The residue I'd look at first on this target is an aspartate in an exposed loop, just after a pair of threonines. It carries a full negative charge, with greasy side chains and open backbone not far away. The target is desulfoferrodoxin, a bacterial iron protein, and the binder is a nanobody. Nothing here was tested at the bench: the structures and every effect on binding are a model's predictions.

Target sequence: MEKVVFYRCIHCGNIVEMVNSSGVNVVCCGENMTALVPNTTDASTEKHVPVVEVKDGTVSVKVGSAEHPMTEEHYIQWICLVTDKGVYRRNLKPLSKPEVQFALKDEKPLEVYAYCNLHGLWKADC

Starting nanobody: QVQLQESGGGLVQAGGSLRLSCAASGRTSSSHILGWFRQAPGKEREFVAAIDLIEGDTYDADSVKGRFAISRDNAKNTVYLQMNSLKPEDTAVYYCAAWAGGGVSRDSSEVGYWGQGTQVTVSS

A model of the two together, with the target as the first chain:
Amino acid sequence: MEKVVFYRCIHCGNIVEMVNSSGVNVVCCGENMTALVPNTTDASTEKHVPVVEVKDGTVSVKVGSAEHPMTEEHYIQWICLVTDKGVYRRNLKPLSKPEVQFALKDEKPLEVYAYCNLHGLWKADC
Amino acid sequence: QVQLQESGGGLVQAGGSLRLSCAASGRTSSSHILGWFRQAPGKEREFVAAIDLIEGDTYDADSVKGRFAISRDNAKNTVYLQMNSLKPEDTAVYYCAAWAGGGVSRDSSEVGYWGQGTQVTVSS
Repeated sequence: MEKVVFYRCIHCGNIVEMVNSSGVNVVCCGENMTALVPNTTDASTEKHVPVVEVKDGTVSVKVGSAEHPMTEEHYIQWICLVTDKGVYRRNLKPLSKPEVQFALKDEKPLEVYAYCNLHGLWKADC
Repeated sequence: QVQLQESGGGLVQAGGSLRLSCAASGRTSSSHILGWFRQAPGKEREFVAAIDLIEGDTYDADSVKGRFAISRDNAKNTVYLQMNSLKPEDTAVYYCAAWAGGGVSRDSSEVGYWGQGTQVTVSS
């Protein structure tokens, strides 16, 4: 499994994942979308970097070591698990816990992403 | 669209103070971070400071730390840059900046919207 890349429009905030790359840039709001680089936003790492536990084929993720807010204005929007065979995204809603579990069979978990609506993309290796 | 209007620039003696204002209008629901860059003649725009309008967190460049303070008035959709202990090296056009989600980036290419700029000149 090669790299997973998310892109974001700097004007409207649209986020896309590049599933198949042709080498042609994706345009949004008149400009090329910007590749998100995880763990580069000025914000608390202990609230944003996912904490991952792998046990008996279950990948448990919480964001982060200090619990991230889940208010309507400031929350973790989604958590994405990358394995050697696939990419799995769980969407989260405000007022829920910033946690998910993934059940895997015959797959190796590789990395987990979490996206904060205010503070961007964050990543942890499994 | 987000529109940004700066004010408060001018000429000031070294050691003096100045307060810049940036009023934001338009579709601001996606722009939770406002801040400032500056551009001296012959140089690229450089990050100065930013504030998260929801959480209130502030960010500043090392070159201005302890001398500049960013603040907000959410009722007026306005951010302020209080500049103290000004040096001739602070001479630049100061631009208000808005990021459309995704957090603060010190890279000017990541800014979604810019103001027109206001000149700050610090004389020795």

The aspartate is Asp42 of the target. Numbering simply runs along each chain as shown, so it won't match the usual antibody schemes. The model could not place the starting nanobody on the target with any confidence, so the early comparisons come with little structural detail. Each candidate below was built on the best design so far.

The first candidate was G101Q, in CDR3 of the binder. Gly101 had no reliably modelled contacts. On the predicted interface, G101Q against the target was likely worse than the best design so far, so the starting design stayed. Gln101 had no dependable placement either, so the contacts can't say why. In general, this swap gives a bare, flexible position a long polar side chain.

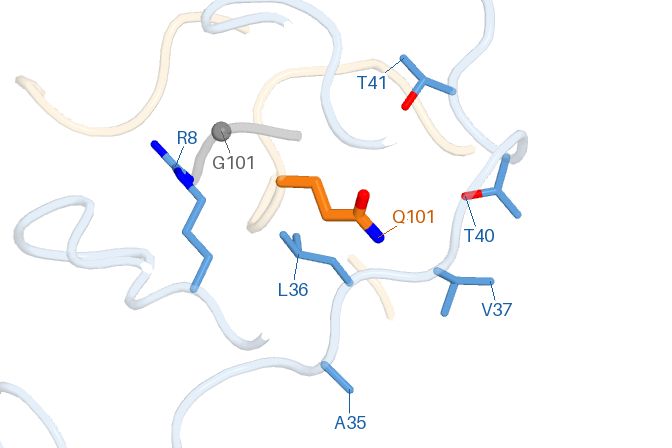
Close-up of G101Q, old side chain gray, new one orange and target residues blue, including Arg8, Ala35, Leu36, Val37, Thr40 and Thr41. Dashes in these pictures mark polar contacts in a single prediction; the text goes by what most predictions agree on, which may be fewer bonds.

Next came Y113F, near the end of CDR3. It removes one hydroxyl and keeps the aromatic ring. Tyr113 had no trustworthy contacts in the starting model. In silico, Y113F should lower affinity for the target, and it was dropped. Phe113 wasn't confidently placed, so losing a polar group is the only chemical clue, and a weak one.

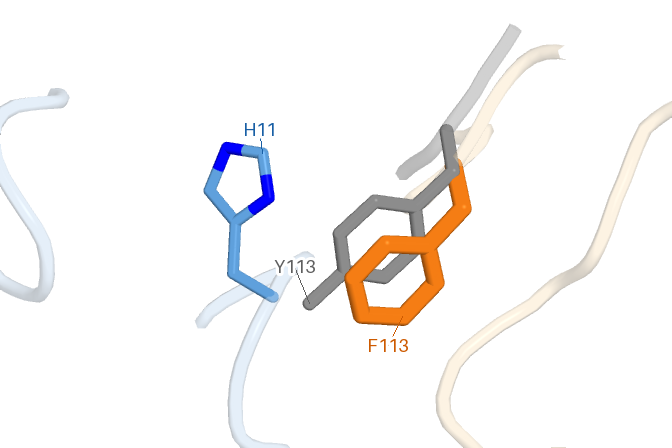
Close-up of Y113F, with His11 of the target drawn.

The third candidate was D52E in CDR2, which keeps the negative charge and lengthens the side chain by one carbon. Asp52 had no contacts that could be relied on. Relative to the best design so far, predicted binding persisted about unchanged, and the starting design was kept. Glu52 was just as poorly resolved. The matching charge may be why so little changed.

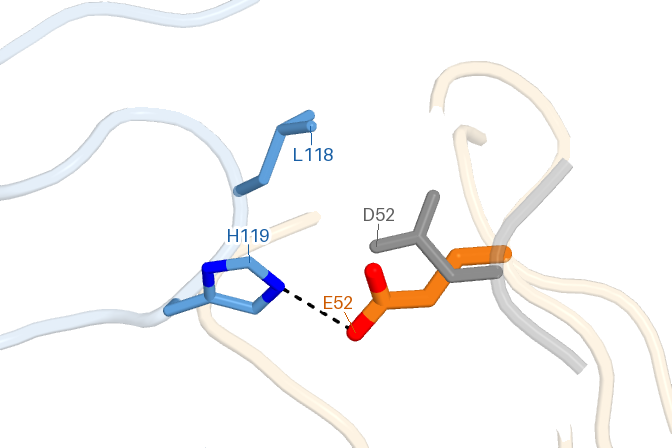
Close-up of D52E, with Leu118 and His119 of the target drawn.

Then three mutations went in together: I33H + W99F + G101Q, the first in CDR1 and the other two in CDR3. None of the old residues had a confident contact. I33H + W99F + G101Q vs. the best design so far: predicted stronger, and it became the new best. The binder now had a usable pose. His33 packed against target Leu118, Phe99 made slight contact with Ile10, and the Gln101 side chain hydrogen-bonded to the backbone of Ala35 and Val37 while lying against Leu36. Gln101 has both polar and greasy parts, which probably suits that strip. G101Q alone had been predicted worse on the start, though, so the gain belongs to the set.

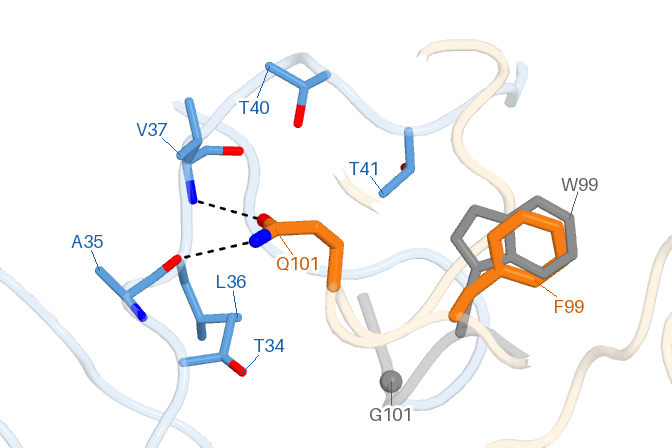
Close-up of W99F and G101Q, with target residues Thr34, Ala35, Leu36, Val37, Thr40 and Thr41 drawn.

Q101W tested that new glutamine, replacing its backbone hydrogen bonds to Ala35 and Val37 and its packing on Leu36 with a big indole. The predicted interface was likely far worse than that of the best design so far, which was kept. Trp101 had no confident placement. A likely reason is bulk, together with the loss of the amide that had served two backbone partners.

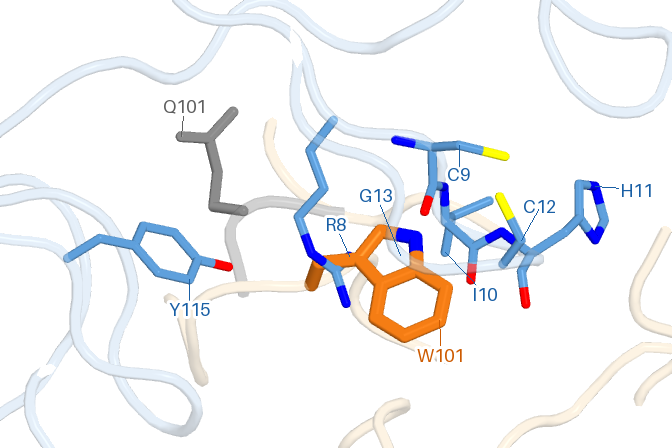
Close-up of Q101W, with target residues Arg8, Ile10, His11, Cys12, Gly13 and Tyr115 among those drawn.

G102K came next, one position along in CDR3. Gly102 has no side chain, and it paired backbone to backbone with His119 and Gly120 of the target. In silico, G102K should lower affinity for the target by a large margin, so it was not carried forward. The model lost its confident pose. Lysine adds a long, charged side chain where the backbone itself had been making the contact, and there may be no room for it.

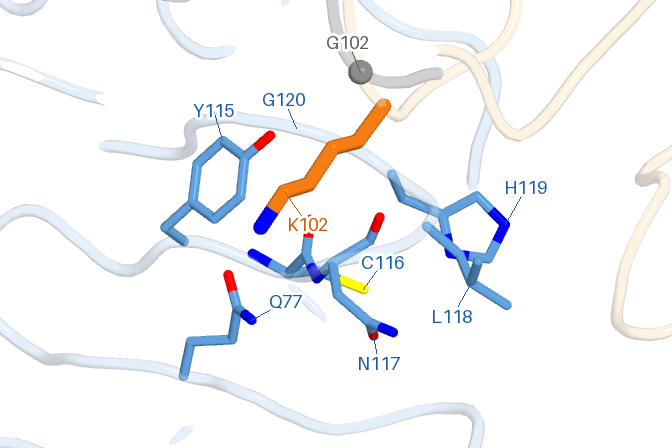
Close-up of G102K, with target residues Cys116, Asn117, Leu118, His119 and Gly120 among those drawn.

Y113F was then tried again, this time on the improved design. Here Tyr113 did have modelled contacts: it packed on Ile10, His11 and Glu31 and hydrogen-bonded to His11 and Glu31. Relative to the best design so far, predicted binding improved, and Y113F was carried forward. Phe113 itself kept only a light touch on Ile10. Elsewhere, the Gln1 side chain gained a hydrogen bond to the backbone of Cys29, and the backbone of Ala100 gained one to Arg8. Those gains may have outweighed the local losses. The same mutation was predicted to hurt the starting design, so its effect depends on the rest of the binder.

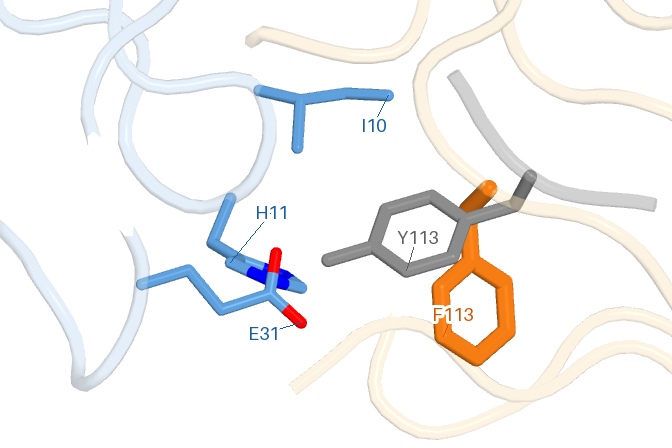
Close-up of Y113F on the later design, with target residues Ile10, His11 and Glu31 drawn.

Another triple followed: Y59D + Q101W + R106Y. Tyr59, in CDR2, packed on Asp42. Gln101 held the Ala35, Leu36 and Val37 strip. Arg106, in CDR3, packed on Asp42 and formed a salt bridge with it. Y59D + Q101W + R106Y vs. the best design so far: predicted far weaker, and discarded. None of the three new residues had a confident placement. Taking away a positive charge and adding a negative one near Asp42 probably hurt, but Q101W had already looked very bad by itself, so the blame can't be divided.

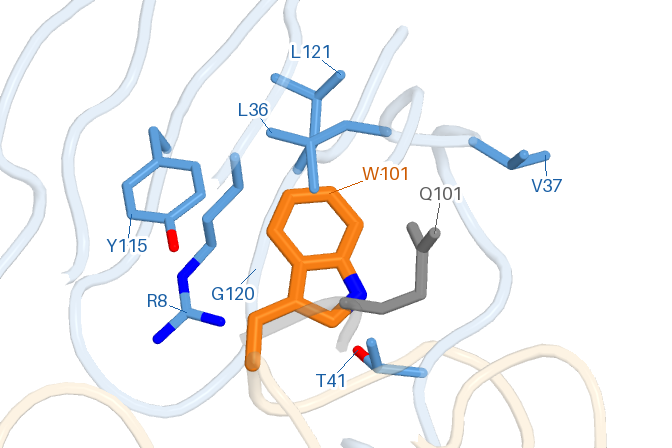
Close-up of Q101W from the triple, with target residues Arg8, Leu36, Val37, Thr41, Tyr115, Gly120 and Leu121 drawn.

S30T, in CDR1, adds a methyl group and keeps the hydroxyl. The backbone of Ser30 hydrogen-bonded to Arg8, and its side chain to the backbone of Ile10 and Gly13. The predicted interface was likely about equal to that of the best design so far, so Ser30 stayed. Thr30 kept the Arg8 and Ile10 bonds, swapped the Gly13 one for the backbone of His11, and packed on Cys12 and Gly13. Keeping the hydroxyl is the likely reason the two came out level.

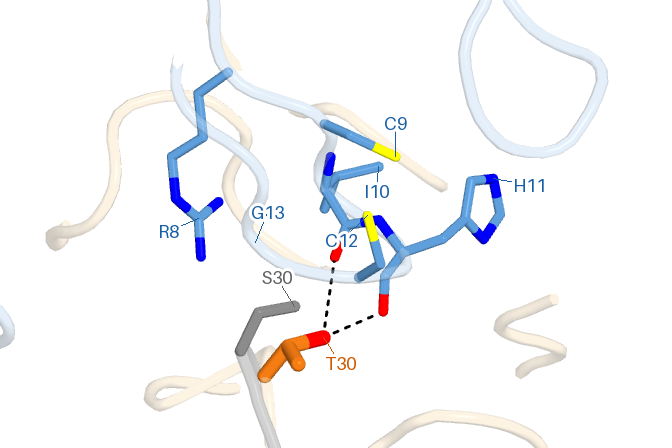
Close-up of S30T, with target residues Arg8, Cys9, Ile10, His11, Cys12 and Gly13 drawn.

I54F + G102E + G103L combined one CDR2 mutation with two in CDR3. Ile54 packed on Glu73 and Leu118, Gly102 paired backbone to backbone with His119, and Gly103 lightly touched Thr41, Leu118, His119 and Gly120. In silico, the trio should lower affinity for the target severely, and it was rejected. No confident pose survived. Two glycines gained side chains in a close-fitting stretch, which may be the problem, but this candidate can't separate them from I54F.

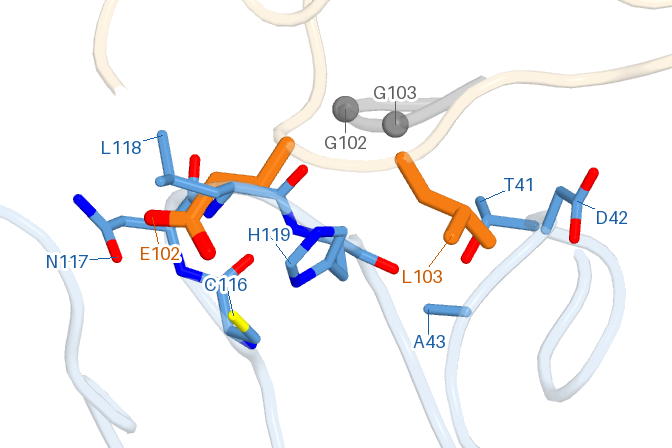
Close-up of G102E and G103L, with target residues Thr41, Asp42, Leu118 and His119 among those drawn.

G103R changed only that second glycine, which had the same light contacts with Thr41, Leu118, His119 and Gly120. Relative to the best design so far, predicted binding deteriorated sharply, and Gly103 stayed. Arg103 could not be placed confidently. Since this was a single mutation, it points to position 103 itself, where a large charged side chain probably doesn't fit.

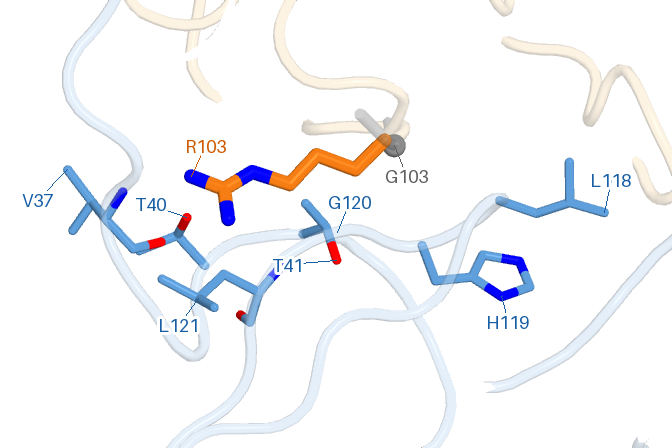
Close-up of G103R, with target residues Thr40, Thr41, Leu118, His119 and Gly120 among those drawn.

V104H went one step further along CDR3. Val104 paired backbone to backbone with Asp42 and packed on it. V104H vs. the best design so far: predicted far weaker, and not kept. Oddly, His104 kept both contacts and added side-chain hydrogen bonds to Asp42's backbone and side chain. Meanwhile His33 exchanged its packing on Leu118 for a hydrogen bond to that residue's backbone, and Tyr59 lost its packing on Asp42. The lost packing may have contributed, but these contacts don't account for so large a drop.

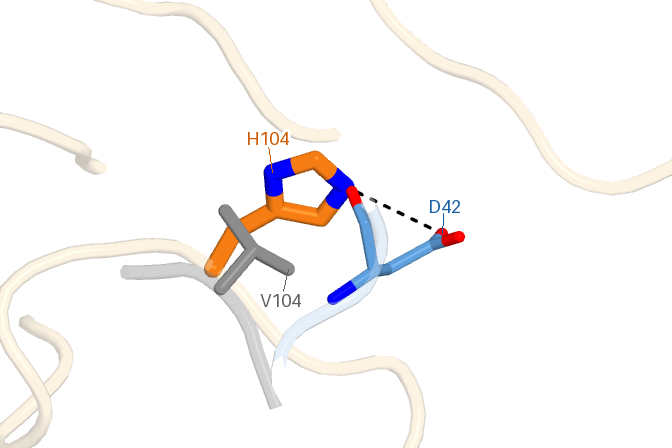
Close-up of V104H, with Asp42 of the target drawn.

R106K kept the positive charge on a different side chain. Arg106 packed on Asp42 and formed a salt bridge with it. The predicted interface was likely worse than that of the best design so far, so arginine stayed. Lys106 made the same two contacts, so position 106 alone doesn't explain the result. Phe113 gained packing on Ile10, but the Gln1 bond to Cys29 and the Ala100 bond to Arg8 disappeared, and those losses may matter more.

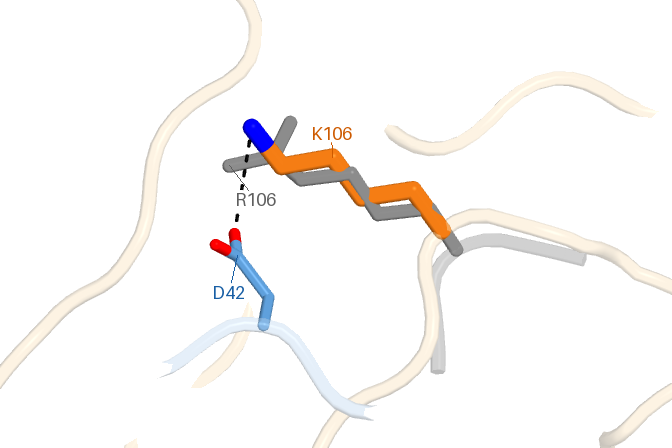
Close-up of R106K, with Asp42 of the target drawn.

Q101L replaced the glutamine with a purely greasy side chain. Gln101 was still bonded to the backbone of Ala35 and Val37 and packed on Leu36. In silico, Q101L should strongly lower affinity for the target, and it was dropped. Leu101 had no confident placement. Leucine cannot make those side-chain hydrogen bonds, which is the likeliest reason.

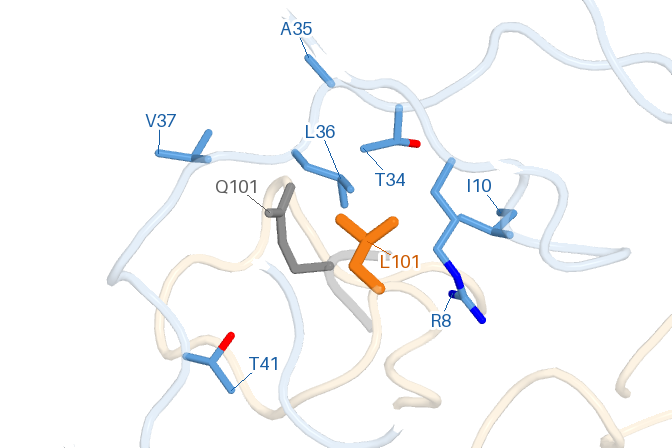
Close-up of Q101L, with target residues Ala35, Leu36, Val37 and Thr41 among those drawn.

R27Y, in CDR1, swapped a positive charge for an aromatic ring at a position with no steady contact with the target. Relative to the best design so far, predicted binding improved, and R27Y was carried forward. Tyr27 made no steady contact either. Nearby, Val2 began packing on His11, and the Ser30 side chain traded its bond to the backbone of Ile10 for one to Cys12. Any benefit is therefore probably indirect, and the contacts only hint at how.

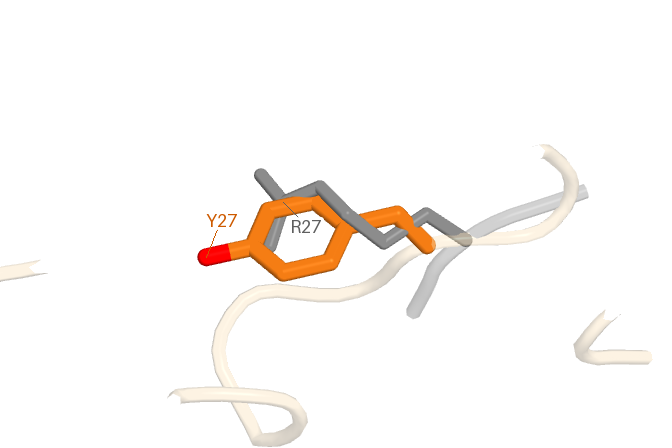
Close-up of R27Y, with no target residue close enough to be drawn.

E110Y, late in CDR3, replaced an acid that hydrogen-bonded to Thr40. E110Y vs. the best design so far: predicted stronger, and it became the new best. Tyr110 packed on Val37 and Thr40, and Phe113 now packed on Ile10. The aromatic ring probably suits greasy Val37 better than a charged carboxylate did.

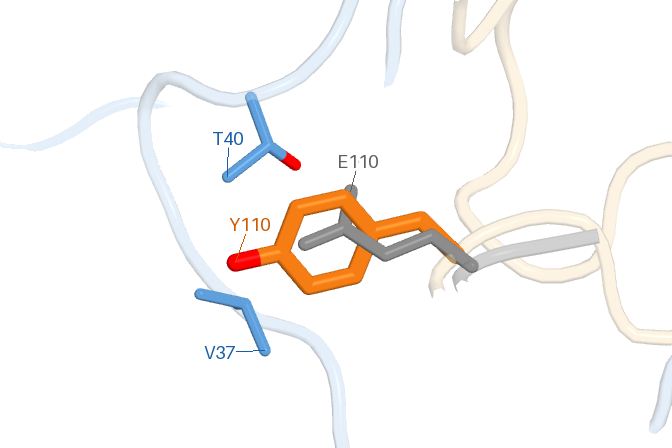
Close-up of E110Y, with Val37 and Thr40 of the target drawn.

The last candidate was S31W + Y110F + F113P. Ser31, in CDR1, only grazed Arg8 and Ile10, Tyr110 packed on Val37 and Thr40, and Phe113 packed on Ile10 and His11. The predicted interface was likely worse than that of the best design so far, and the trio was set aside. Trp31 still only grazed Ile10, Phe110 kept both of its contacts, and Pro113 kept Ile10 but lost His11. Ser105 gained a bond to the backbone of Thr40, while Ile54, Phe99 and Ala100 each lost a contact. Proline's lack of an aromatic ring may have hurt, but the three mutations weren't separated.

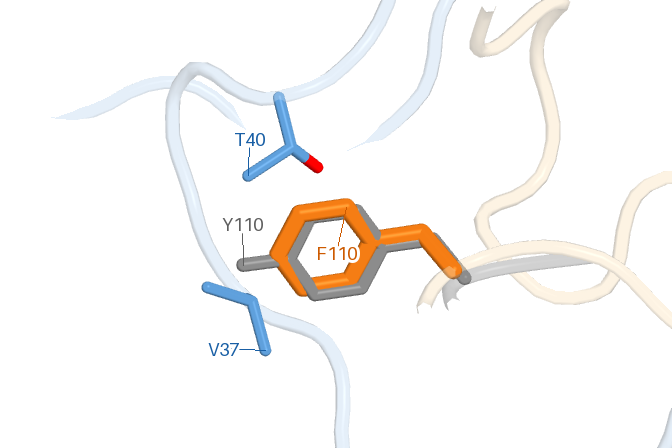
Close-up of Y110F, with Val37 and Thr40 of the target drawn.

That leaves the E110Y candidate as the overall best. It carries R27Y, I33H, W99F, G101Q, E110Y and Y113F, is predicted to be far better than the start, and has a confidently modelled interface.

Final nanobody: QVQLQESGGGLVQAGGSLRLSCAASGYTSSSHHLGWFRQAPGKEREFVAAIDLIEGDTYDADSVKGRFAISRDNAKNTVYLQMNSLKPEDTAVYYCAAFAQGGVSRDSSYVGFWGQGTQVTVSS

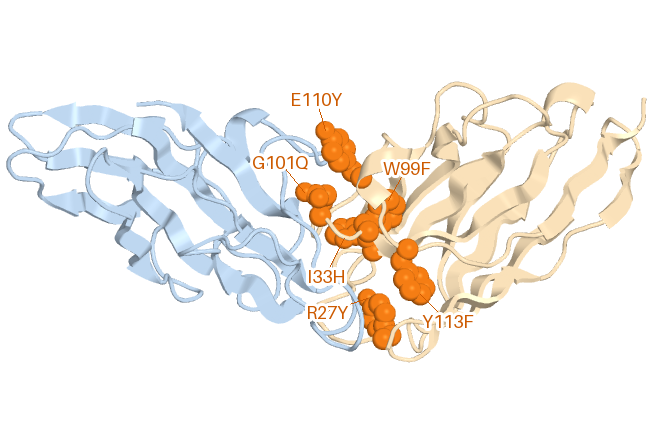
The whole final complex, target pale blue and binder pale orange, with the side chains that differ from the start as orange spheres.

What this target wants, going by the predictions, is a CDR3 that does most of the work. At 101 they favor glutamine, which reaches the backbone of Ala35 and Val37 and covers Leu36; tryptophan and leucine both looked far worse, though glutamine paid off only alongside I33H and W99F. Keep 102 and 103 as glycine: every larger residue tried there coincided with a large predicted loss, and lysine at 102 and arginine at 103 did so alone. For Asp42, keep valine at 104 and a positive charge at 106, with arginine preferred over lysine. An aromatic at 110 suits Val37 and Thr40 better than glutamate. Phenylalanine at 113 helped only once the binder had a confident pose. Outside CDR3, a small hydroxyl residue at 30 serves the backbone around Ile10 to Gly13, while His33 and Ile54 cover Leu118, though neither was tested alone. Above all, avoid bulk at the glycines, and don't assume that an extra hydrogen bond, even to Asp42, means better predicted binding.